Engineer: The antibody covers a surface made of helix ends, a short strand and several loops on an S-type pyocin domain-containing protein from bacteria. HC is the heavy chain and LC the light chain, each numbered sequentially.
Target: MLSSPYGETNAKGKYSGRDYNSDKAGGPIQDLDWKTATIDREGVDKVKLHTGRFGESAENVVMIDRLEKILKGELQPTDTDKRFYTHEIRELERYRAVGVLDGVSPDDDGVTWNNTHTATLEDYKLSSDRSLLYTPEALKAGDE
Starting antibody: VH: QVQLVESGPGRVKPSQTLSLTCTVSGDKNQWRLTELNWIRQPAGKELEWIGRIYSSGSTGYNPSLKSRVTISVDRSKNEFSLTLNSVTAADTAVYFCGRFRIFGGKEYWGQGTLVTVSS VL: AIQMTQSPSTLSASVGDRVTITCRASQDLRNFLAWYQQKPGKAPKLLIYDTSMHQSGVPTRFSGSGSGTEFTLTISSLQPDDFASYYCQQKKKDGTFGRGTKVEIK

This is the structural model for those sequences.
């Protein structure tokens, strides 16, 4: 185990480059594909459930607004929308697998987030580049 | 938008206790997944990290200051505080508060407040 | 505690120059290193986190690289707004800052 700002770690994400604890990530890395995503009401509700545990986030508000417009047919999904959608749902699955109740934010200084977030990036073979999950507009909103 | 303002006395006598408060406004996250930090800078010198308090209440302090430092939070007032005991002239500095995200990204800093330790 | 050695302490440069600032750590930081810019009388501004990740709004002429114990901030073409002090900070443990590099007009 190696020390990090997110607690003790034992692995490094091959694609993300992030250090994490693979034993507390909600299961082994899988081989998932975000390109096949179908954005529907059930999935968007899961995205809202999971993002809501972290409190208000301007970047997530922008992305969720995009997903709502996609459901109404007012916007066509981009690759970024599909990556964000699948990432948040998969991270929710990993939170459930480590025993976190829905809507709860563990009081562990980001340990659970780091382990599940990193493993979710690896599930989809994504780097830690935030532009893979957030549109430029969303990133700007989050940093204002 | 998140804004931080340091407040407290501008002058403290040697051997007394320095107390500063940082008021945080515009933070709708209720401070989840954030670090609340104190950093100081003596005139013409480098930045010195003093310590942090996490949203969990967990603290970490600069080892060189740890015996004299306490950081605390009052969520009902949207404030967090620095207490530094037994000050000397070496503690004269501009003191900054900072609100940082645990997982990186945007940092919000106060403008800084000068604290002078003198009789 | 993790010691941070930042060099140079002062650097004289002209607009358009390529500027390189180095930080060396006494311990392996992996990628937990940040770079800040500070102008007189102002709070530091985060430029780069996790070694190479840009904070939003930071010009692309700023880049970070390195790993482990040795890290570099590069300004590819110095602009008038870039004359300032620069600090590295390790974020692996206690948040230690380097001593800073003052970038001055030549």
């Amino acid at each position: 185990m190696l020390s990090s700002p997110y607690g003790e770690t034992n692995a490094k994400g091959k694609y993300s480059g992030r250090d994490y604890n693979s034993d507390k990530a909600g299961g082994p890395i899988q081989d998932l594909d975000w390109k096949t995503a179908t954005i529907d009401r059930e999935g968007v509700d899961k995205v809202k459930l999971h993002t809501g545990r972290f409190g208000e986030s301007a970047e997530n508000v922008v992305m969720i607004d995009r997903l709502e417009k996609i459901l109404k047919g007012e916007l066509q999904p981009t690759d970024t929308d599909k990556r964000f959608y699948t990432h948040e749902i998969r991270e929710l699955e990993r939170y459930r697998a480590v025993g976190v109740l829905d809507g709860v934010s563990p009081d562990d200084d980001g340990v659970t987030w780091n382990n599940t977030h990193t493993a979710t990036l690896e599930d989809y073979k994504l780097s830690s580049d935030r532009s893979l999950l957030y549109t430029p507009e969303a990133l700007k909103a989050g940093d204002e | 938008q998140v804004q931080l303002v340091e407040s407290g006395p501008g002058r403290v006598k040697p051997s007394q206790t320095l107390s500063l408060t940082c008021t945080v406004s515009g933070d709708k996250n209720q401070w989840r997944l954030t670090e609340l930090n104190w950093i100081r800078q003596p005139a013409g010198k480098e930045l010195e990290w003093i310590g942090r308090i996490y949203s969990s209440g967990s603290t970490g302090y600069n080892p060189s200051l740890k015996s004299r430092v306490t950081i605390s939070v009052d969520r009902s007032k949207n404030e967090f505080s620095l207490t530094l005991n037994s000050v000397t002239a070496a503690d004269t500095a501009v003191y900054f508060c900072g609100r940082f995200r645990i997982f990186g990204g945007k940092e919000y800093w106060g403008q800084g407040t000068l604290v002078t330790v003198s009789s | 505690a993790i010691q941070m050695t930042q060099s140079p302490s002062t650097l004289s440069a002209s607009v358009g120059d390529r500027v390189t600032i180095t930080c060396r750590a006494s311990q392996d930081l992996r990628n937990f290193l940040a770079w800040y810019q500070q102008k007189p009388g102002k709070a530091p501004k985060l430029l780069i986190y996790d070694t190479s990740m840009h904070q939003s709004g930071v010009p692309t002429r700023f880049s970070g690289s390195g790993s482990g114990t040795e890290f570099t901030l590069t300004i590819s073409s110095l602009q008038p707004d870039d004359f300032a002090s620069y600090y590295c900070q390790q974020k692996k443990k206690d948040g230690t800052f380097g001593r800073g590099t003052k970038v001055e007009i030549k």
What does this surface offer a binder?

Analyst: Two kinds of ground. Target Phe54 and Trp113 are aromatic, with Tyr6 and Pro5 nearby, while Asp19, Asp107, Asp109 and Asp143 supply negative charge. At the start, HC CDR3 reaches Tyr6 and Trp113, HC CDR2 meets the 107–109 loop, and LC CDR1 meets the target's first residues. All of this is computed: the complexes are predicted structures, and each effect on binding is judged from the model's scoring of those interfaces, not measured.

Engineer: The starting antibody is the first reference. One design combines HC leucine 33 to methionine, in CDR1, HC serine 58 to glutamate, in CDR2, and LC phenylalanine 32 to asparagine, in LC CDR1. How does it fare?

Analyst: Together they give a predicted loss, so the reference stays. Before the change, Leu33 rests against target Phe54, Ser58 only grazes Asp109, and LC Phe32 covers Ser4 and Pro5. The new contacts are not modelled reliably. Glutamate near Asp109 brings two negative charges together, which may hurt, but the three effects cannot be separated.

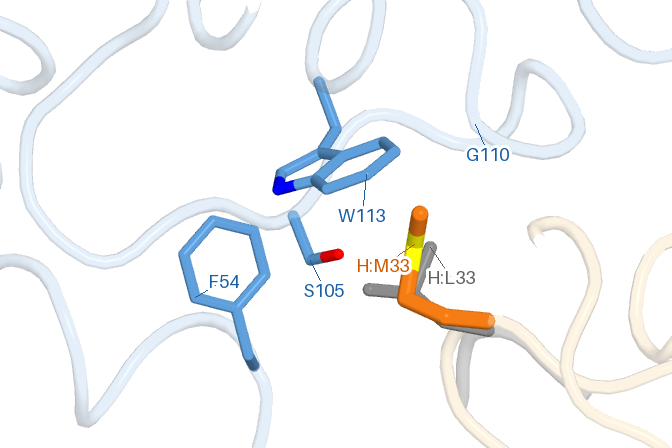
HC leucine 33 to methionine laid onto the earlier design's pose, with the old side chain gray, the new one orange, and target Phe54, Ser105, Gly110 and Trp113 blue. Only one of the repeated predictions is pictured each time, with dashes for its possible hydrogen bonds; a bond that most other predictions lack is treated as absent in the text.

Engineer: Next, HC isoleucine 102 to glutamate, in CDR3, on the same reference?

Analyst: This mutation is predicted to impair binding, and the reference is unchanged. Ile102 lies against target Tyr6 and Asp109, and its backbone hydrogen-bonds to Tyr6. Glutamate's own placement is uncertain. The likely problem is a negative charge replacing a greasy side chain beside Asp109.

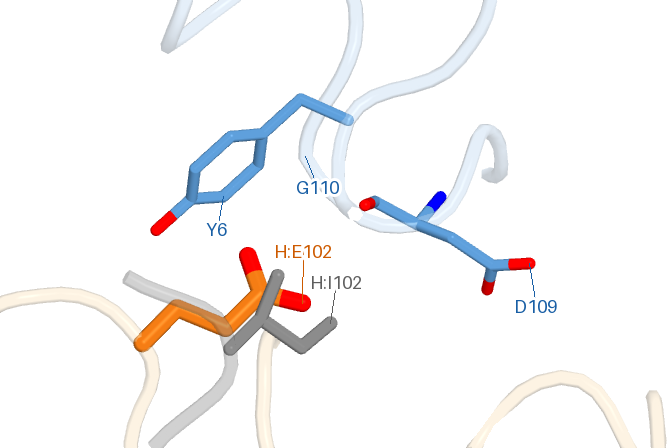
HC isoleucine 102 to glutamate laid onto the earlier design's pose, with target Tyr6, Asp109 and Gly110.

Engineer: And LC arginine 30 to tryptophan, in CDR1?

Analyst: A predicted loss again; the reference holds. Arg30 forms a salt bridge with target Asp19, hydrogen-bonds to the backbone of Ser3 and lies along Leu2. No dependable contacts can be assigned to tryptophan, but it carries no charge to pair with Asp19, a plausible reason for the drop.

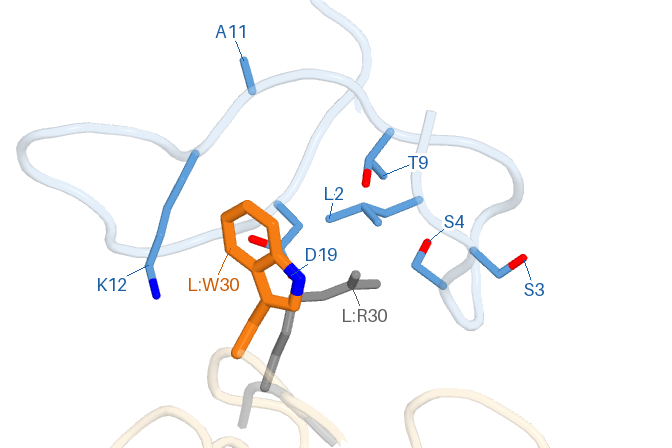
LC arginine 30 to tryptophan, with target Leu2, Ser3, Ser4, Thr9, Ala11, Lys12 and Asp19.

Engineer: What about HC serine 56 to tyrosine, in CDR2?

Analyst: Binding is predicted to suffer, and the design is set aside. Ser56 sits close on target Asp107, with a backbone hydrogen bond to it, and also hydrogen-bonds to Asp109. Tyrosine's position is unclear in the model. Its much larger side chain may simply not suit a spot that a small one fills.

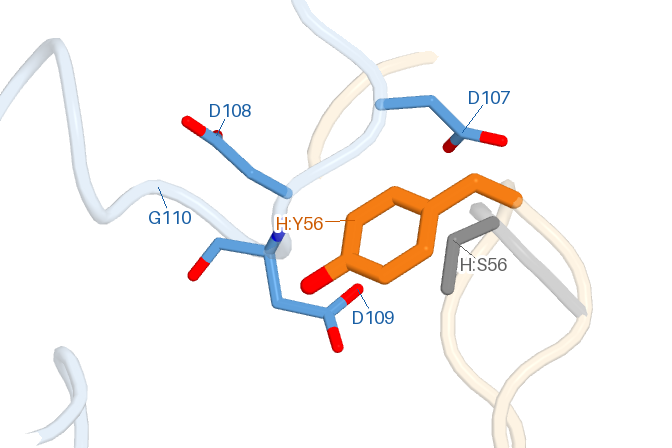
HC serine 56 to tyrosine laid onto the earlier design's pose, with target Asp107, Asp108, Asp109 and Gly110.

Engineer: Then LC lysine 92 to phenylalanine, in CDR3?

Analyst: Here there is a predicted gain, and this design becomes the reference. Lys92 merely skims target Ser3, Ser4 and Pro5, whereas Phe92 settles against Ser3. Elsewhere, HC Asn29 now touches Gly55, while HC Gln1 lets go of Glu144. A broad aromatic side chain probably uses this uncharged patch better than lysine does.

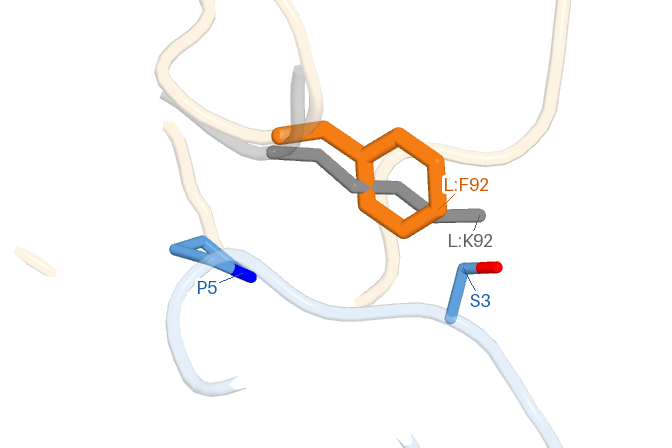
LC lysine 92 to phenylalanine, with target Ser3 and Pro5.

Engineer: On the new reference, HC leucine 33 to asparagine?

Analyst: The predicted loss is large, and the mutation is not kept. Leu33 lies on target Phe54, and asparagine shows no reliable replacement contact. Swapping a hydrophobic side chain for a polar one against an aromatic ring is the likely cost.

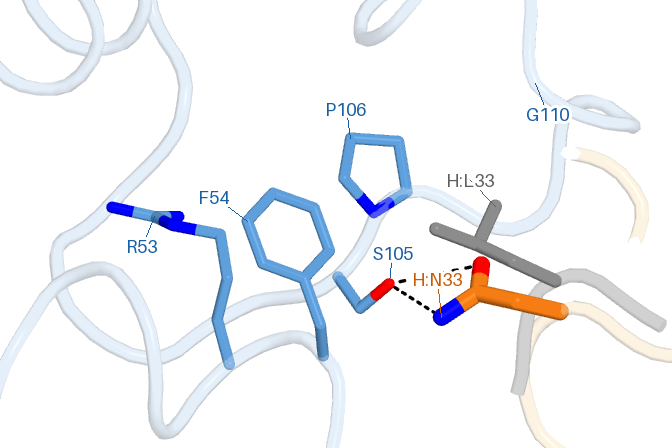
HC leucine 33 to asparagine, with target Arg53, Phe54, Ser105, Pro106 and Gly110.

Engineer: HC aspartate 27 to serine, also in CDR1?

Analyst: It is predicted to impair binding, so the reference stands. Asp27 has no steady contact with the target, and Ser27 gains none that can be trusted. The contacts do not explain this result.

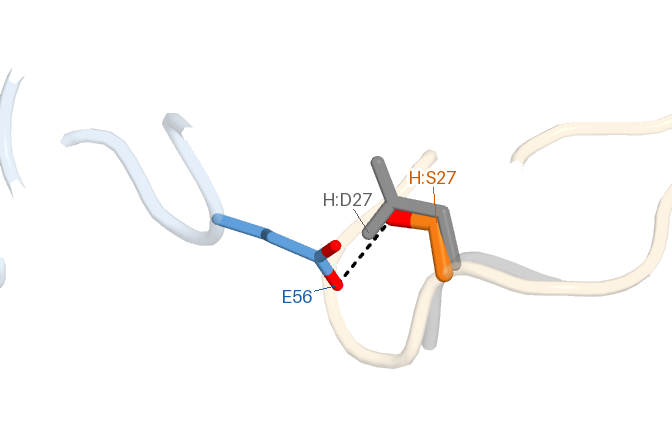
HC aspartate 27 to serine, with target Glu56.

Engineer: Another design makes three mutations: HC tyrosine 54 to methionine, in CDR2, HC isoleucine 102 to valine, and LC arginine 30 to aspartate.

Analyst: Predicted binding is essentially level, and the reference is retained. Met54 keeps Tyr54's contact with target Asp109. Val102 keeps the backbone hydrogen bond to Tyr6 and the contact with that residue, but leaves Asp109. Asp30 gives up arginine's contacts with Leu2, Ser3, Thr9 and Asp19; it pairs with Lys12 instead, though it sits near the like charge of Asp19. HC Arg32 also loses its hydrogen bond to the backbone of Arg53, while LC Met53 gains contact with Arg130. Gains and losses may offset each other, but no single mutation can be judged.

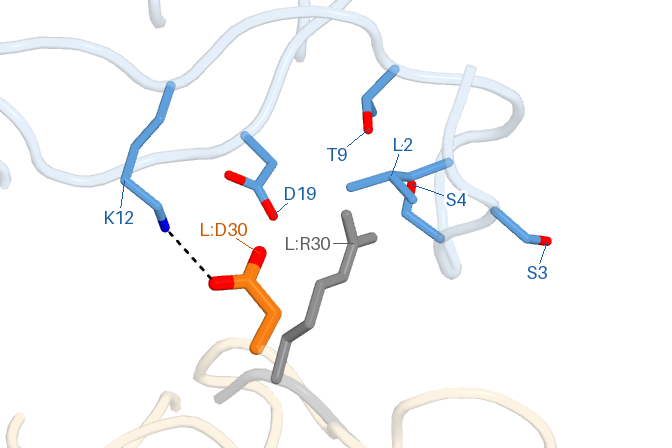
LC arginine 30 to aspartate, with target Leu2, Ser3, Ser4, Thr9, Lys12 and Asp19.

Engineer: HC isoleucine 102 to alanine, alone?

Analyst: A large predicted loss; the reference remains. Ile102 covers target Tyr6 and Asp109, and no firm contact is modelled for alanine. Alanine is hydrophobic but small, so lost bulk is the likely reason.

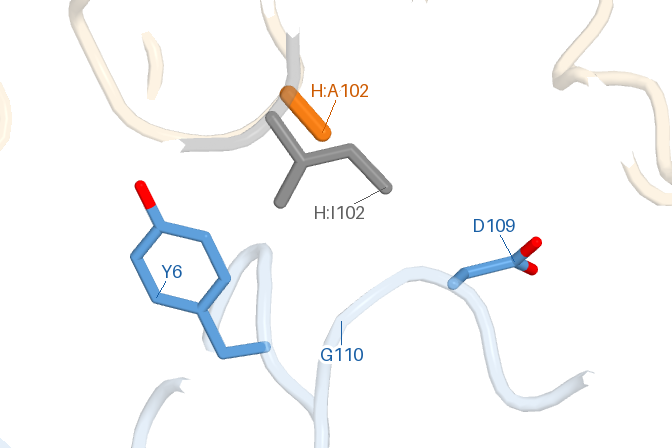
HC isoleucine 102 to alanine, with target Tyr6, Asp109 and Gly110.

Engineer: Next to it in CDR3, HC phenylalanine 103 to methionine?

Analyst: This mutation is predicted to improve binding greatly, and it is carried forward as the new reference. Phe103 lies on target Trp113; Met103 touches both Trp113 and Phe54. HC Arg101 also shifts, trading its salt bridge with Glu59 for a hydrogen bond to the backbone of Phe54. Methionine's flexible, hydrophobic chain plausibly suits a site between two aromatics.

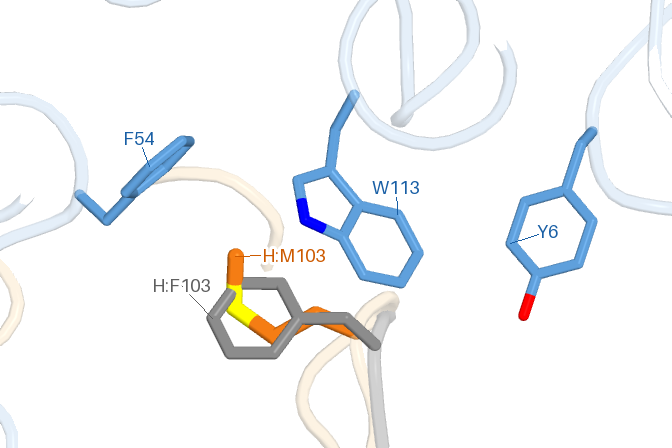
HC phenylalanine 103 to methionine, with target Tyr6, Phe54 and Trp113.

Engineer: Now three conservative swaps together: HC arginine 32 to lysine, in CDR1, HC lysine 106 to arginine, in CDR3, and LC lysine 91 to arginine, in LC CDR3.

Analyst: There is a predicted gain, and all three enter the reference. Arg32 only brushes target Ser105, while Lys32 lies against Phe54. Arg106 preserves Lys106's contact with Asp143 and the hydrogen bond to its backbone, and LC residue 91 still just grazes Pro5. HC Ser58 gains a hydrogen bond to Asp109; Ile102 gains contact with Gly110 but loses its backbone hydrogen bond to Tyr6. Lys32 shows the clearest local change, yet the credit cannot be divided.

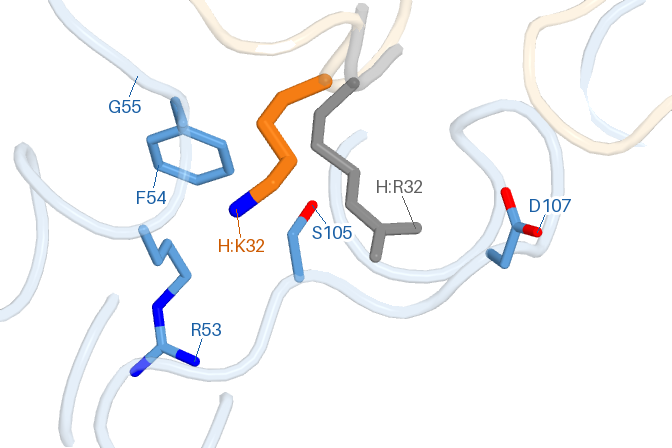
HC arginine 32 to lysine, with target Arg53, Phe54, Gly55, Ser105 and Asp107.

Engineer: With those in place, HC glycine 105 to tyrosine, in CDR3?

Analyst: Binding is predicted to weaken, and glycine stays. Gly105 barely meets target Arg130, while Tyr105 hydrogen-bonds to Tyr6 and Arg18. Those additions come with losses: Ser58 releases Asp109, Arg101 releases the Phe54 backbone, and Arg106 leaves the Asp143 backbone for Glu59 and Leu139, near the like charge of Arg130. The added bulk probably disturbs its neighbors.

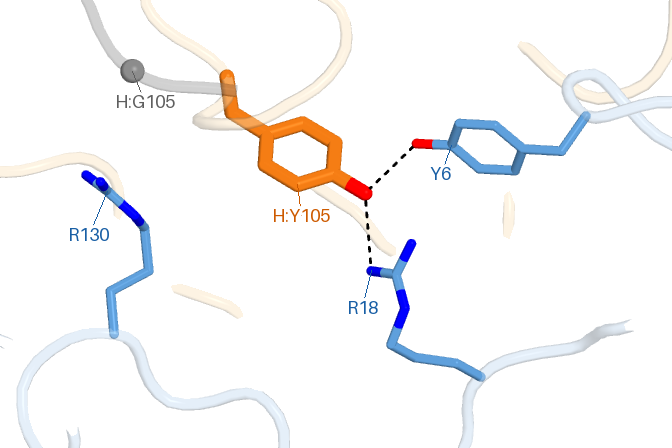
HC glycine 105 to tyrosine, with target Tyr6, Arg18 and Arg130.

Engineer: That same HC glycine 105 to tyrosine, joined by HC asparagine 29 to serine, in CDR1, and LC arginine 30 to leucine?

Analyst: The combination brings a large predicted loss, leaving the reference as it was. Ser29 has only slight contact where Asn29 rests on target Gly55. Tyr105 hydrogen-bonds to Arg18, but Ser58 again loses Asp109 and Arg106 loses the Asp143 backbone. Leu30 lies on Asp19 without arginine's salt bridge or its hydrogen bonds to the Ser3 backbone and Thr9. Tyrosine 105 is unfavorable by itself; the shares of the other two are not separated here.

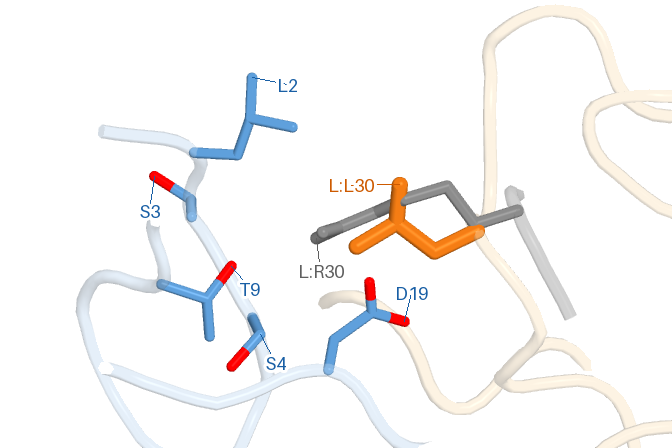
LC arginine 30 to leucine in the combined design, with target Leu2, Ser3, Ser4, Thr9 and Asp19.

Engineer: And LC arginine 30 to leucine by itself?

Analyst: Alone, it still produces a large predicted loss, so arginine remains. The same salt bridge and hydrogen bonds vanish, and HC Lys32 also comes away from target Phe54. Phe92 regains contact with Ser3, but that does not compensate. An uncharged side chain cannot replace arginine's pairing with Asp19, the likeliest cause.

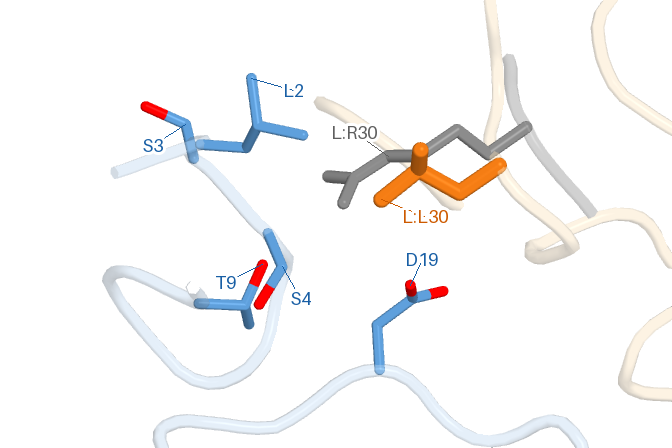
LC arginine 30 to leucine as a single mutation, with target Leu2, Ser3, Ser4, Thr9 and Asp19.

Engineer: Which design stands best overall, and how does it differ from the start?

Analyst: The reference carrying LC phenylalanine 92, HC methionine 103, HC lysine 32, HC arginine 106 and LC arginine 91. Its predicted gain over the start is large, and its interface is modelled with confidence.
Best design: VH: QVQLVESGPGRVKPSQTLSLTCTVSGDKNQWKLTELNWIRQPAGKELEWIGRIYSSGSTGYNPSLKSRVTISVDRSKNEFSLTLNSVTAADTAVYFCGRFRIMGGREYWGQGTLVTVSS VL: AIQMTQSPSTLSASVGDRVTITCRASQDLRNFLAWYQQKPGKAPKLLIYDTSMHQSGVPTRFSGSGSGTEFTLTISSLQPDDFASYYCQQRFKDGTFGRGTKVEIK

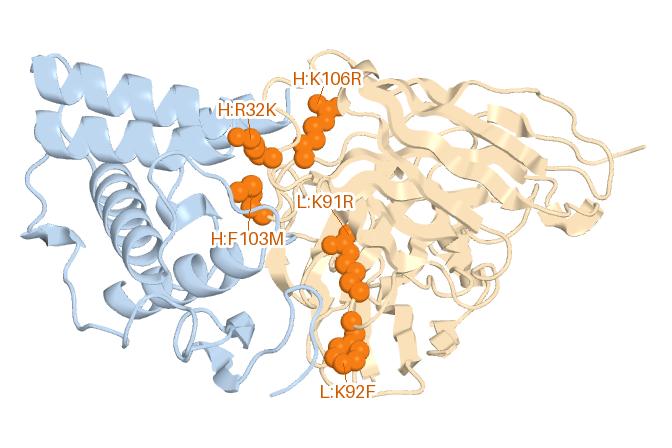
The whole final complex, with the target pale blue, the binder pale orange, and the side chains that differ from the start as orange spheres.

Engineer: So what does this target want from a binder?

Analyst: The predictions favor a hydrophobic center. HC 33 suits leucine against target Phe54, and asparagine there costs a lot. HC 102 needs hydrophobic bulk near Tyr6: alanine and glutamate both lose, while valine appears only in a mixed design that breaks even. HC 103 favors methionine over phenylalanine, between Phe54 and Trp113.

Around that center, polarity and charge matter. LC 30 favors arginine, which pairs with Asp19; tryptophan and leucine fall short, and aspartate is tested only in company. HC 56 favors small, polar serine beside Asp107 and Asp109, and HC 105 favors glycine over tyrosine. Lysine at HC 32 and arginine at HC 106 belong to a favorable set, though their separate worth is unknown. LC 92 favors phenylalanine over lysine, even though its contact with Ser3 is not prominent in the final model. HC 27 favors aspartate over serine, for reasons the contacts leave open.

The things to avoid are polar groups against Phe54, lost bulk at HC 102, and uncharged replacements for LC Arg30. Whether any of these designs truly binds remains unknown.